Q: The target is the conjugal transfer protein TrbH from Campylobacter.

Target sequence: MKRIIFISLMALCFTGCAKFNPQYFNSTIERQTQSINFNILADDMVDFISINFLANTTTFYIHTDDLDKNFYDYLTNKLRNKGYAISDNSSIKGLTFLSYNIFEQDNKIYLSYNLDEKKVSRAYEIIDNKPVPIGNITTFNFNN

Starting minibinder sequence: DDKEFEEYVKKFEKYAKPEELVAAMFDILKYNFALKKLKESKNEKKKKRYEKIMENVLKEMKEMLEFIEKKQQ

Modelled complex:
Amino acid sequence: MKRIIFISLMALCFTGCAKFNPQYFNSTIERQTQSINFNILADDMVDFISINFLANTTTFYIHTDDLDKNFYDYLTNKLRNKGYAISDNSSIKGLTFLSYNIFEQDNKIYLSYNLDEKKVSRAYEIIDNKPVPIGNITTFNFNN
Amino acid sequence: DDKEFEEYVKKFEKYAKPEELVAAMFDILKYNFALKKLKESKNEKKKKRYEKIMENVLKEMKEMLEFIEKKQQ
Repeated sequence: MKRIIFISLMALCFTGCAKFNPQYFNSTIERQTQSINFNILADDMVDFISINFLANTTTFYIHTDDLDKNFYDYLTNKLRNKGYAISDNSSIKGLTFLSYNIFEQDNKIYLSYNLDEKKVSRAYEIIDNKPVPIGNITTFNFNN
Repeated sequence: DDKEFEEYVKKFEKYAKPEELVAAMFDILKYNFALKKLKESKNEKKKKRYEKIMENVLKEMKEMLEFIEKKQQ
């Protein structure tokens, strides 16, 4: 039974239509300036998520091997405060897979995050040791 | 070898709508950032980290292109 289900899931991944791809669920943060607080980025993420995803029907799985636990804790606490559930078990059905990728380069910060097959991105400039948005949020695969 | 990456960039430039191209630009920036860090790193553990980031970006670019191509059918 599990082997048949596993083979079917592998076939879906090969077609490129699969909702689930574990390779890019890994969240990463690449800092250049250690003193900069990325909580503003988490605030932007949660604001966008709260407008586009119903809290009572959305449970996130967030996979990170990254050691930036402070950002993860801030993000997850803020999501929980908005009513979202967060699972530590990726095998539960009905999960929305969330991964975030943040990298700092040349006095800019680039945020990108995936919500299953949907992608959201924003760029920030560092002004007075704070991330300040450079422009609007960019979305991929939101049907608009 | 950057052949796969350059092939995907060319496909985004040719087939992506403006909003899809902007989303792809974040992946392009992330790939080039990781490549720079890979070349600068002397620690094998850090090198493996940046190689994994580049691999994941390529997979994401491929899946985005597959989505774009299916919409055109």

All structures and binding outcomes here are computed predictions, not laboratory measurements.

Does R49Y, in the binder's helix 3, hurt binding?

A: Yes, it hurts predicted binding badly. R49 forms a salt bridge with the target's E30, which an uncharged tyrosine cannot do. Losing that charge pair is a plausible cause, though the variant cannot be placed reliably on the target. The starting design remains the reference, the best design so far and the base for the next edit.

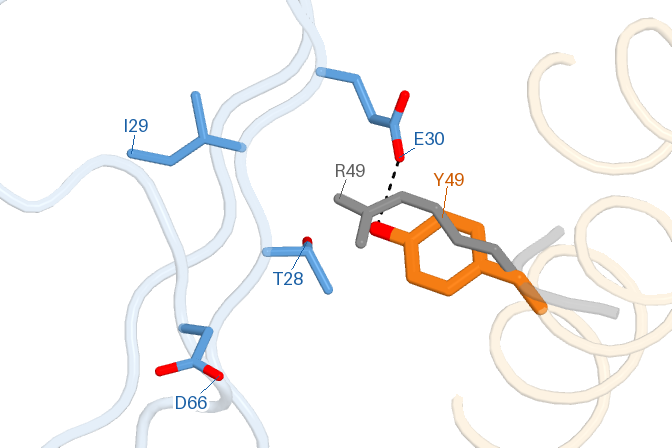
R49Y, with the old side chain in gray, the new one in orange, and target residues T28, I29, E30 and D66 in blue. The close-ups each come from a single predicted structure, whose polar contacts are dashed; only those that persist from model to model count as bonds in the text.

Q: How does F67V, also in helix 3, fare compared with the reference?

A: It is predicted to fare better. Both phenylalanine and valine rest against the target's F140, while the binder's E63 loses its packing with the target's Y24. A compact hydrophobic group may fit beside F140 more easily than a ring, but the contacts do not establish why. F67V joins the reference.

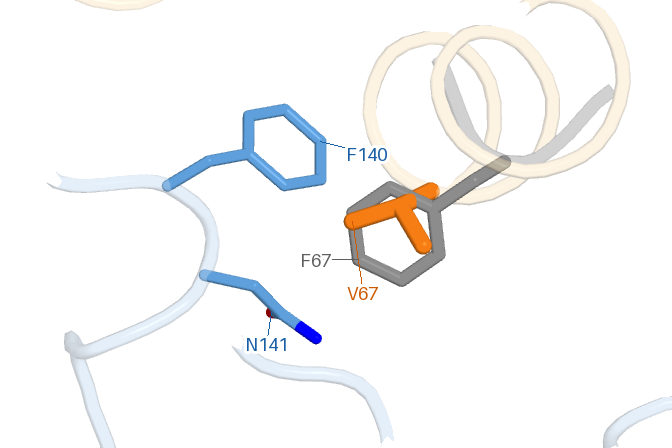
F67V beside target residues F140 and N141.

Q: Give me a call on K52R in the same helix: keep, cut, or indifferent?

A: Indifferent; modelled binding is flat. Neither side chain makes a lasting contact with the target, and both are positive, so the interface probably sees little difference. The reference keeps K52.

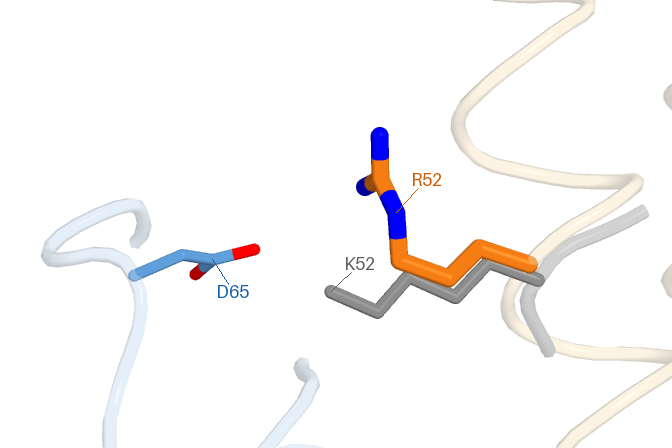
K52R shown with target residue D65.

Q: Is E20V, in helix 2, likely to gain or lose affinity?

A: It is expected to lose a great deal. The binder's E20 lies against the target's F140, whereas the valine variant has no dependable bound arrangement. Glutamate's longer chain may reach the ring better, or valine's branching may disturb the helix, but both explanations are conjecture. E20 stays.

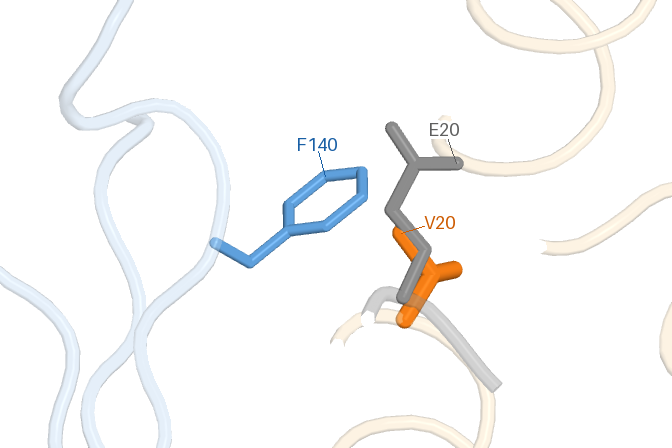
E20V shown with target residue F140.

Q: Does binding survive N56V, in helix 3, intact?

A: Yes, it is predicted to hold. N56 only grazes the target's Y24, and valine settles against that ring. Meanwhile the binder's E60 loses its hydrogen bond to the target's N114 and its packing with the target's K119. The gain and losses may cancel, and the edit is not carried forward.

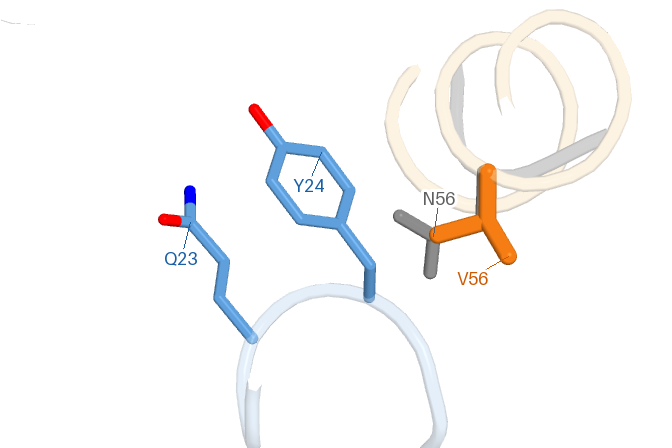
N56V with target residues Q23 and Y24.

Q: Should E63F, further along helix 3, be avoided?

A: No, it boosts predicted binding. The glutamate merely brushes the target's K19 and F25, while phenylalanine nestles against the target's F20 and E117. A broad nonpolar ring probably suits these loop residues because it can cover both an aromatic neighbor and the carbon portion of a glutamate. The reference now carries F67V and E63F.

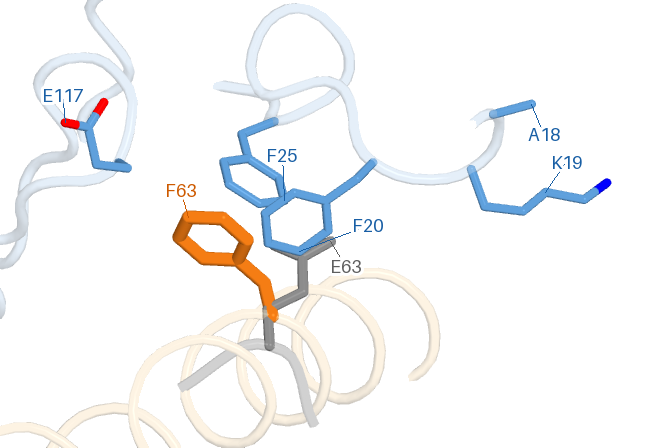
E63F among target residues K19, F20, F25 and E117.

Q: Does V22A, in helix 2, hurt binding?

A: No, computed binding is essentially unchanged. Valine sits against the target's T138, and the shorter alanine hardly reaches it, which suggests that this contact contributes little. The reference retains V22.

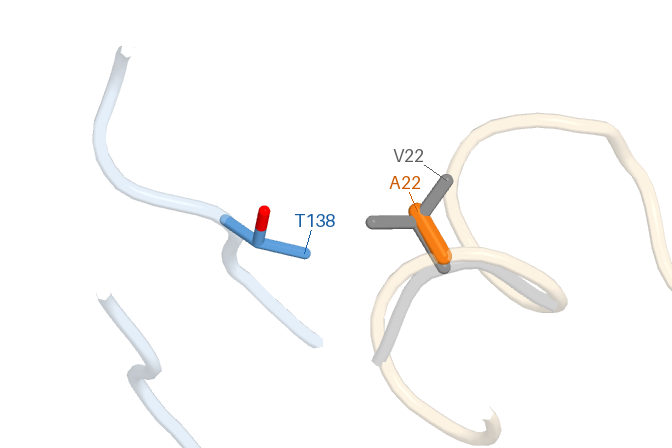
V22A beside target residue T138.

Q: The next step is L29R in helix 2. How does it compare with the reference?

A: It fares far worse in the prediction. Leucine lies against the target's F103 and Y110. Arginine keeps the F103 contact and forms a salt bridge with the target's E30, but it leaves Y110, and the binder sits differently on the target. This aromatic patch seems to prefer a nonpolar partner, and the new charge pair does not rescue the design. L29 stays.

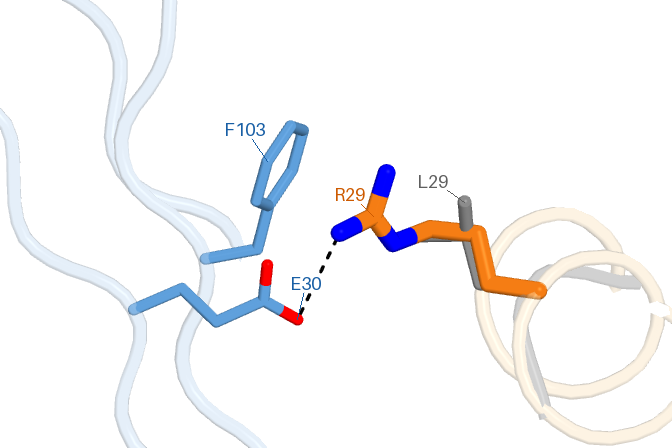
L29R with target residues E30 and F103, the old binder superimposed on the new binding arrangement.

Q: Keep, cut, or indifferent on F26I, also in helix 2?

A: Cut; predicted binding worsens sharply. The F26 ring spreads across the target's strand residues Y110, S121, R122 and A123, of which isoleucine retains only Y110. The binder's A23 also loses contact with the target's F140. Hydrophobicity alone appears insufficient here, probably because a branched chain cannot cover the same surface as a flat ring.

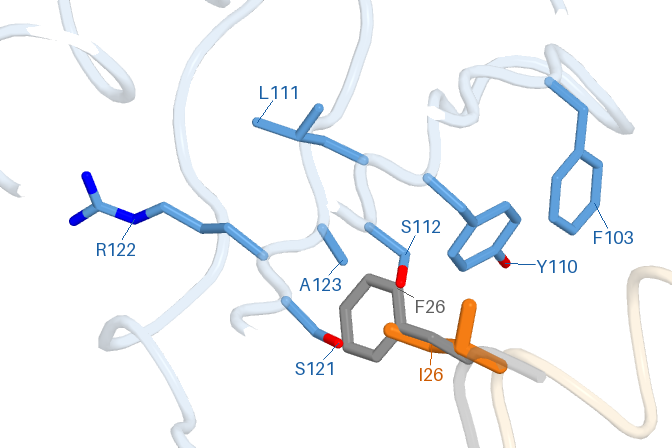
F26I with target residues including Y110, S121, R122 and A123.

Q: Assess whether D27N, one position along, is likely to gain or lose affinity.

A: Likely neither; affinity is expected to hold. The aspartate's salt bridge with the target's K119 becomes a hydrogen bond from asparagine. A neutral polar partner of similar shape apparently serves that lysine about as well. The reference keeps D27.

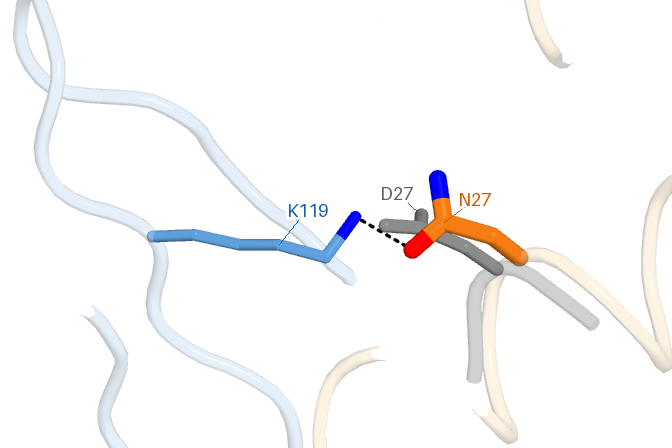
D27N beside target residue K119.

Q: Does binding come through K30R, in helix 2, intact?

A: Yes, and it is predicted to improve. Like lysine, arginine hydrogen bonds to the target's N101 and leans on N101 and F103, although it also brings its positive charge close to the target's K119. Elsewhere, the binder's R49 gains a hydrogen bond to the backbone of the target's I29. That bond, or a better fit of arginine's flat tip, may outweigh any repulsion. K30R joins F67V and E63F in the reference.

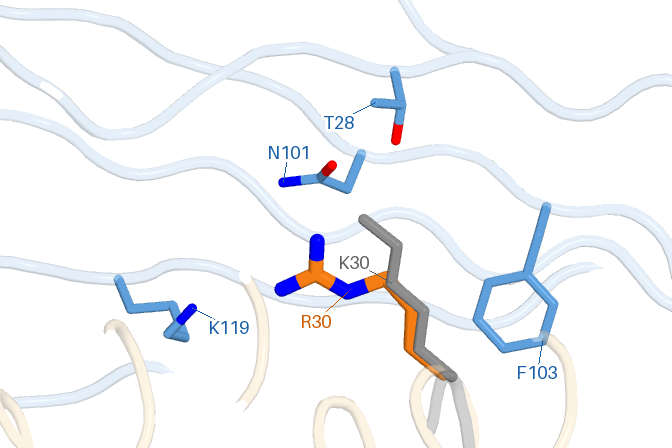
K30R among target residues T28, N101, F103 and K119.

Q: Is E19S, early in helix 2, an edit to avoid?

A: Not necessarily; it is neutral in the prediction. The binder's E19 hydrogen bonds to the target's T139, while serine only skims T138 and T139. The binder's K62 also picks up contact with the target's F20, so the lost bond may be either minor or offset. E19 stays.

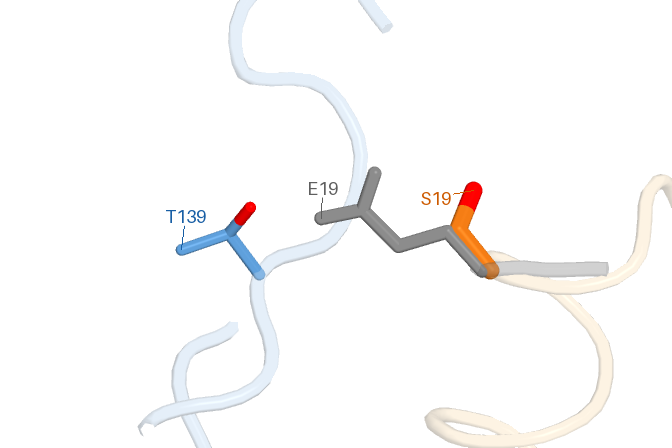
E19S beside target residue T139.

Q: Does E66R, in helix 3, harm binding?

A: No, modelled binding stays about level. The binder's E66 has only a glancing contact with the target's K19, and arginine finds no consistent partner. The binder's K62 again gains contact with the target's F20. Tolerance of a charge reversal suggests that position 66 is peripheral, and the reference is unchanged.

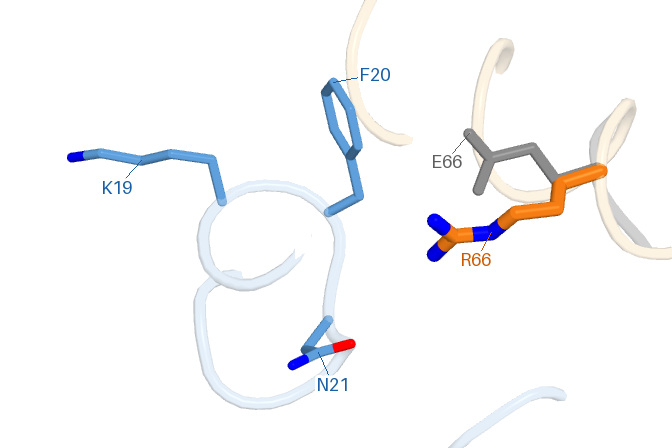
E66R with target residues K19, F20 and N21.

Q: How does V22A in helix 2 fare now that the reference includes K30R?

A: It is predicted to fare about equally. Alanine again gives up most of valine's contact with the target's T138, and this time the binder's K62 meets the target's F20. Tolerance in both backgrounds strengthens the inference that valine's bulk is dispensable, but the edit is not adopted.

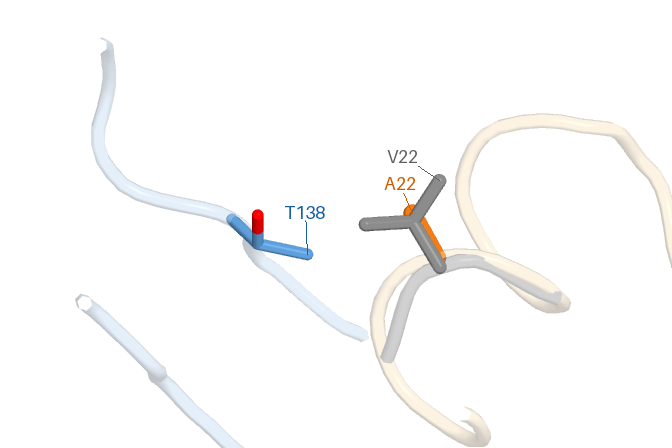
V22A shown with target residue T138.

Q: What is the call on F26V in helix 2: keep, cut, or indifferent?

A: Cut; computed binding worsens. Of the ring's contacts with the target's Y110, S121, R122 and A123, valine preserves only S121, and the binder's E19 loses its hydrogen bond to the target's T139. As with isoleucine, reduced coverage of the strands is the likely cause. The contacts do not explain why the smaller valine costs less, and the two steps start from different references.

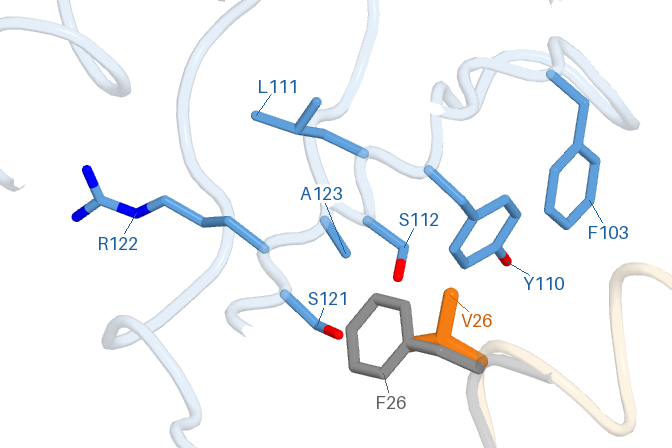
F26V with target residues including Y110, S121, R122 and A123.

Q: Is F33Y, later in helix 2, likely to gain or lose affinity?

A: Likely neither; predicted affinity holds. Both rings lie against the target's E30, F103 and Q105, and tyrosine adds a hydrogen bond to E30. That bond may only repay the cost of taking the hydroxyl out of water. The reference keeps F33.

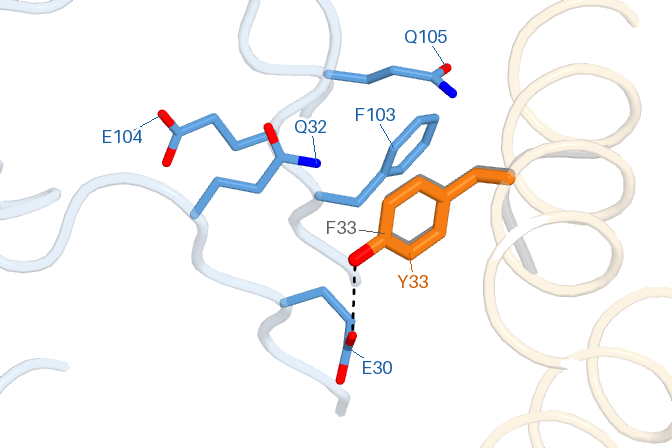
F33Y with target residues including E30, F103 and Q105.

Q: Does binding survive F63Y in helix 3?

A: Yes, it is expected to remain intact. In the current reference, F63 fits against the target's F20, P22, F25 and E117, and tyrosine reaches the same residues. The ring seems to do the work, with the hydroxyl making little difference. F63 stays.

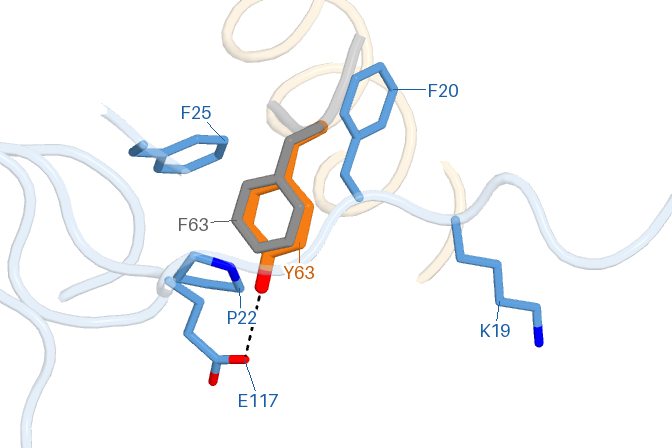
F63Y among target residues F20, P22, F25 and E117.

Q: Should K36Q, in helix 2, be avoided?

A: Not necessarily; its predicted effect is neutral. Lysine scarcely reaches the target's Q105, whereas glutamine hydrogen bonds to it. Amides also bond well to water, which may be why pairing them brings no clear advantage. The reference retains K36.

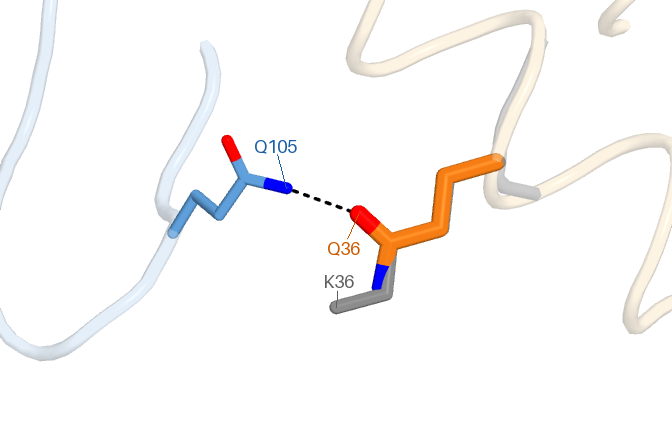
K36Q beside target residue Q105.

Q: Does K59M, in helix 3, hurt binding?

A: No, computed binding is much the same. Lysine makes only faint contact with the target's F25, while methionine lies against both F20 and F25. A flexible nonpolar chain ordinarily suits such rings, so the contacts leave the lack of improvement unexplained. K59 stays.

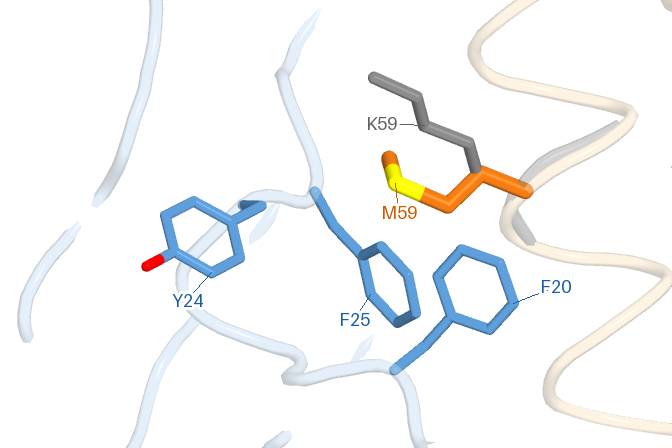
K59M with target residues F20, Y24 and F25.

Q: Which design is best overall?

A: It is the reference carrying K30R, E63F and F67V. It is predicted to bind far better than the starting design, and its interface is modelled with confidence.

Final sequence: DDKEFEEYVKKFEKYAKPEELVAAMFDILRYNFALKKLKESKNEKKKKRYEKIMENVLKEMKFMLEVIEKKQQ

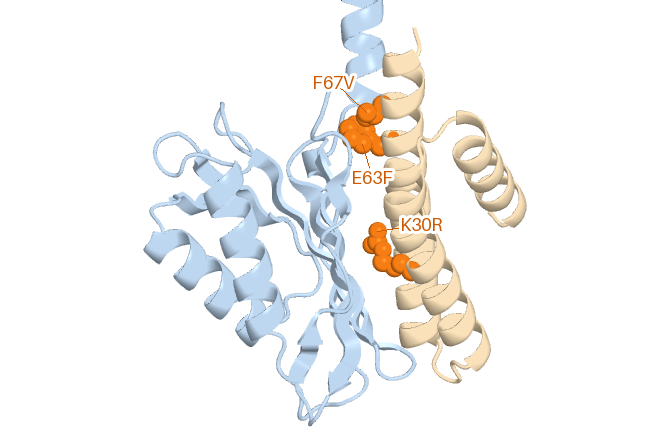
The whole final complex, with the target in pale blue, the binder in pale orange, and the side chains that differ from the start as orange spheres.

Q: What does this target want from a binder?

A: The predictions favor aromatic and nonpolar side chains on helix 2, facing the target's strands. That means phenylalanine at binder position 26 over the target's Y110 and S121 to A123, leucine at 29 against Y110, and phenylalanine or tyrosine at 33 beside F103. At binder position 30, arginine is preferred to lysine next to the target's N101.

On helix 3, they favor either of those aromatic rings at position 63, facing the target's F20, P22 and F25. Valine is preferred to phenylalanine at 67, where it joins the binder's E20, M64 and I68 around the target's F140.

Among polar contacts, they favor keeping the binder's R49, which in the final design pairs with the target's E30 and D66. The target's K119 accepts aspartate or asparagine at binder position 27. The binder's Y50, E60 and K71 also supply hydrogen bonds, though no step edits them.

The predictions argue against isoleucine or valine at binder position 26, arginine at 29, valine at 20 and tyrosine at 49. Positions 19, 22, 36, 52, 56, 59 and 66 tolerate the edits tried, and an added hydrogen bond or nonpolar contact does not by itself ensure better predicted binding.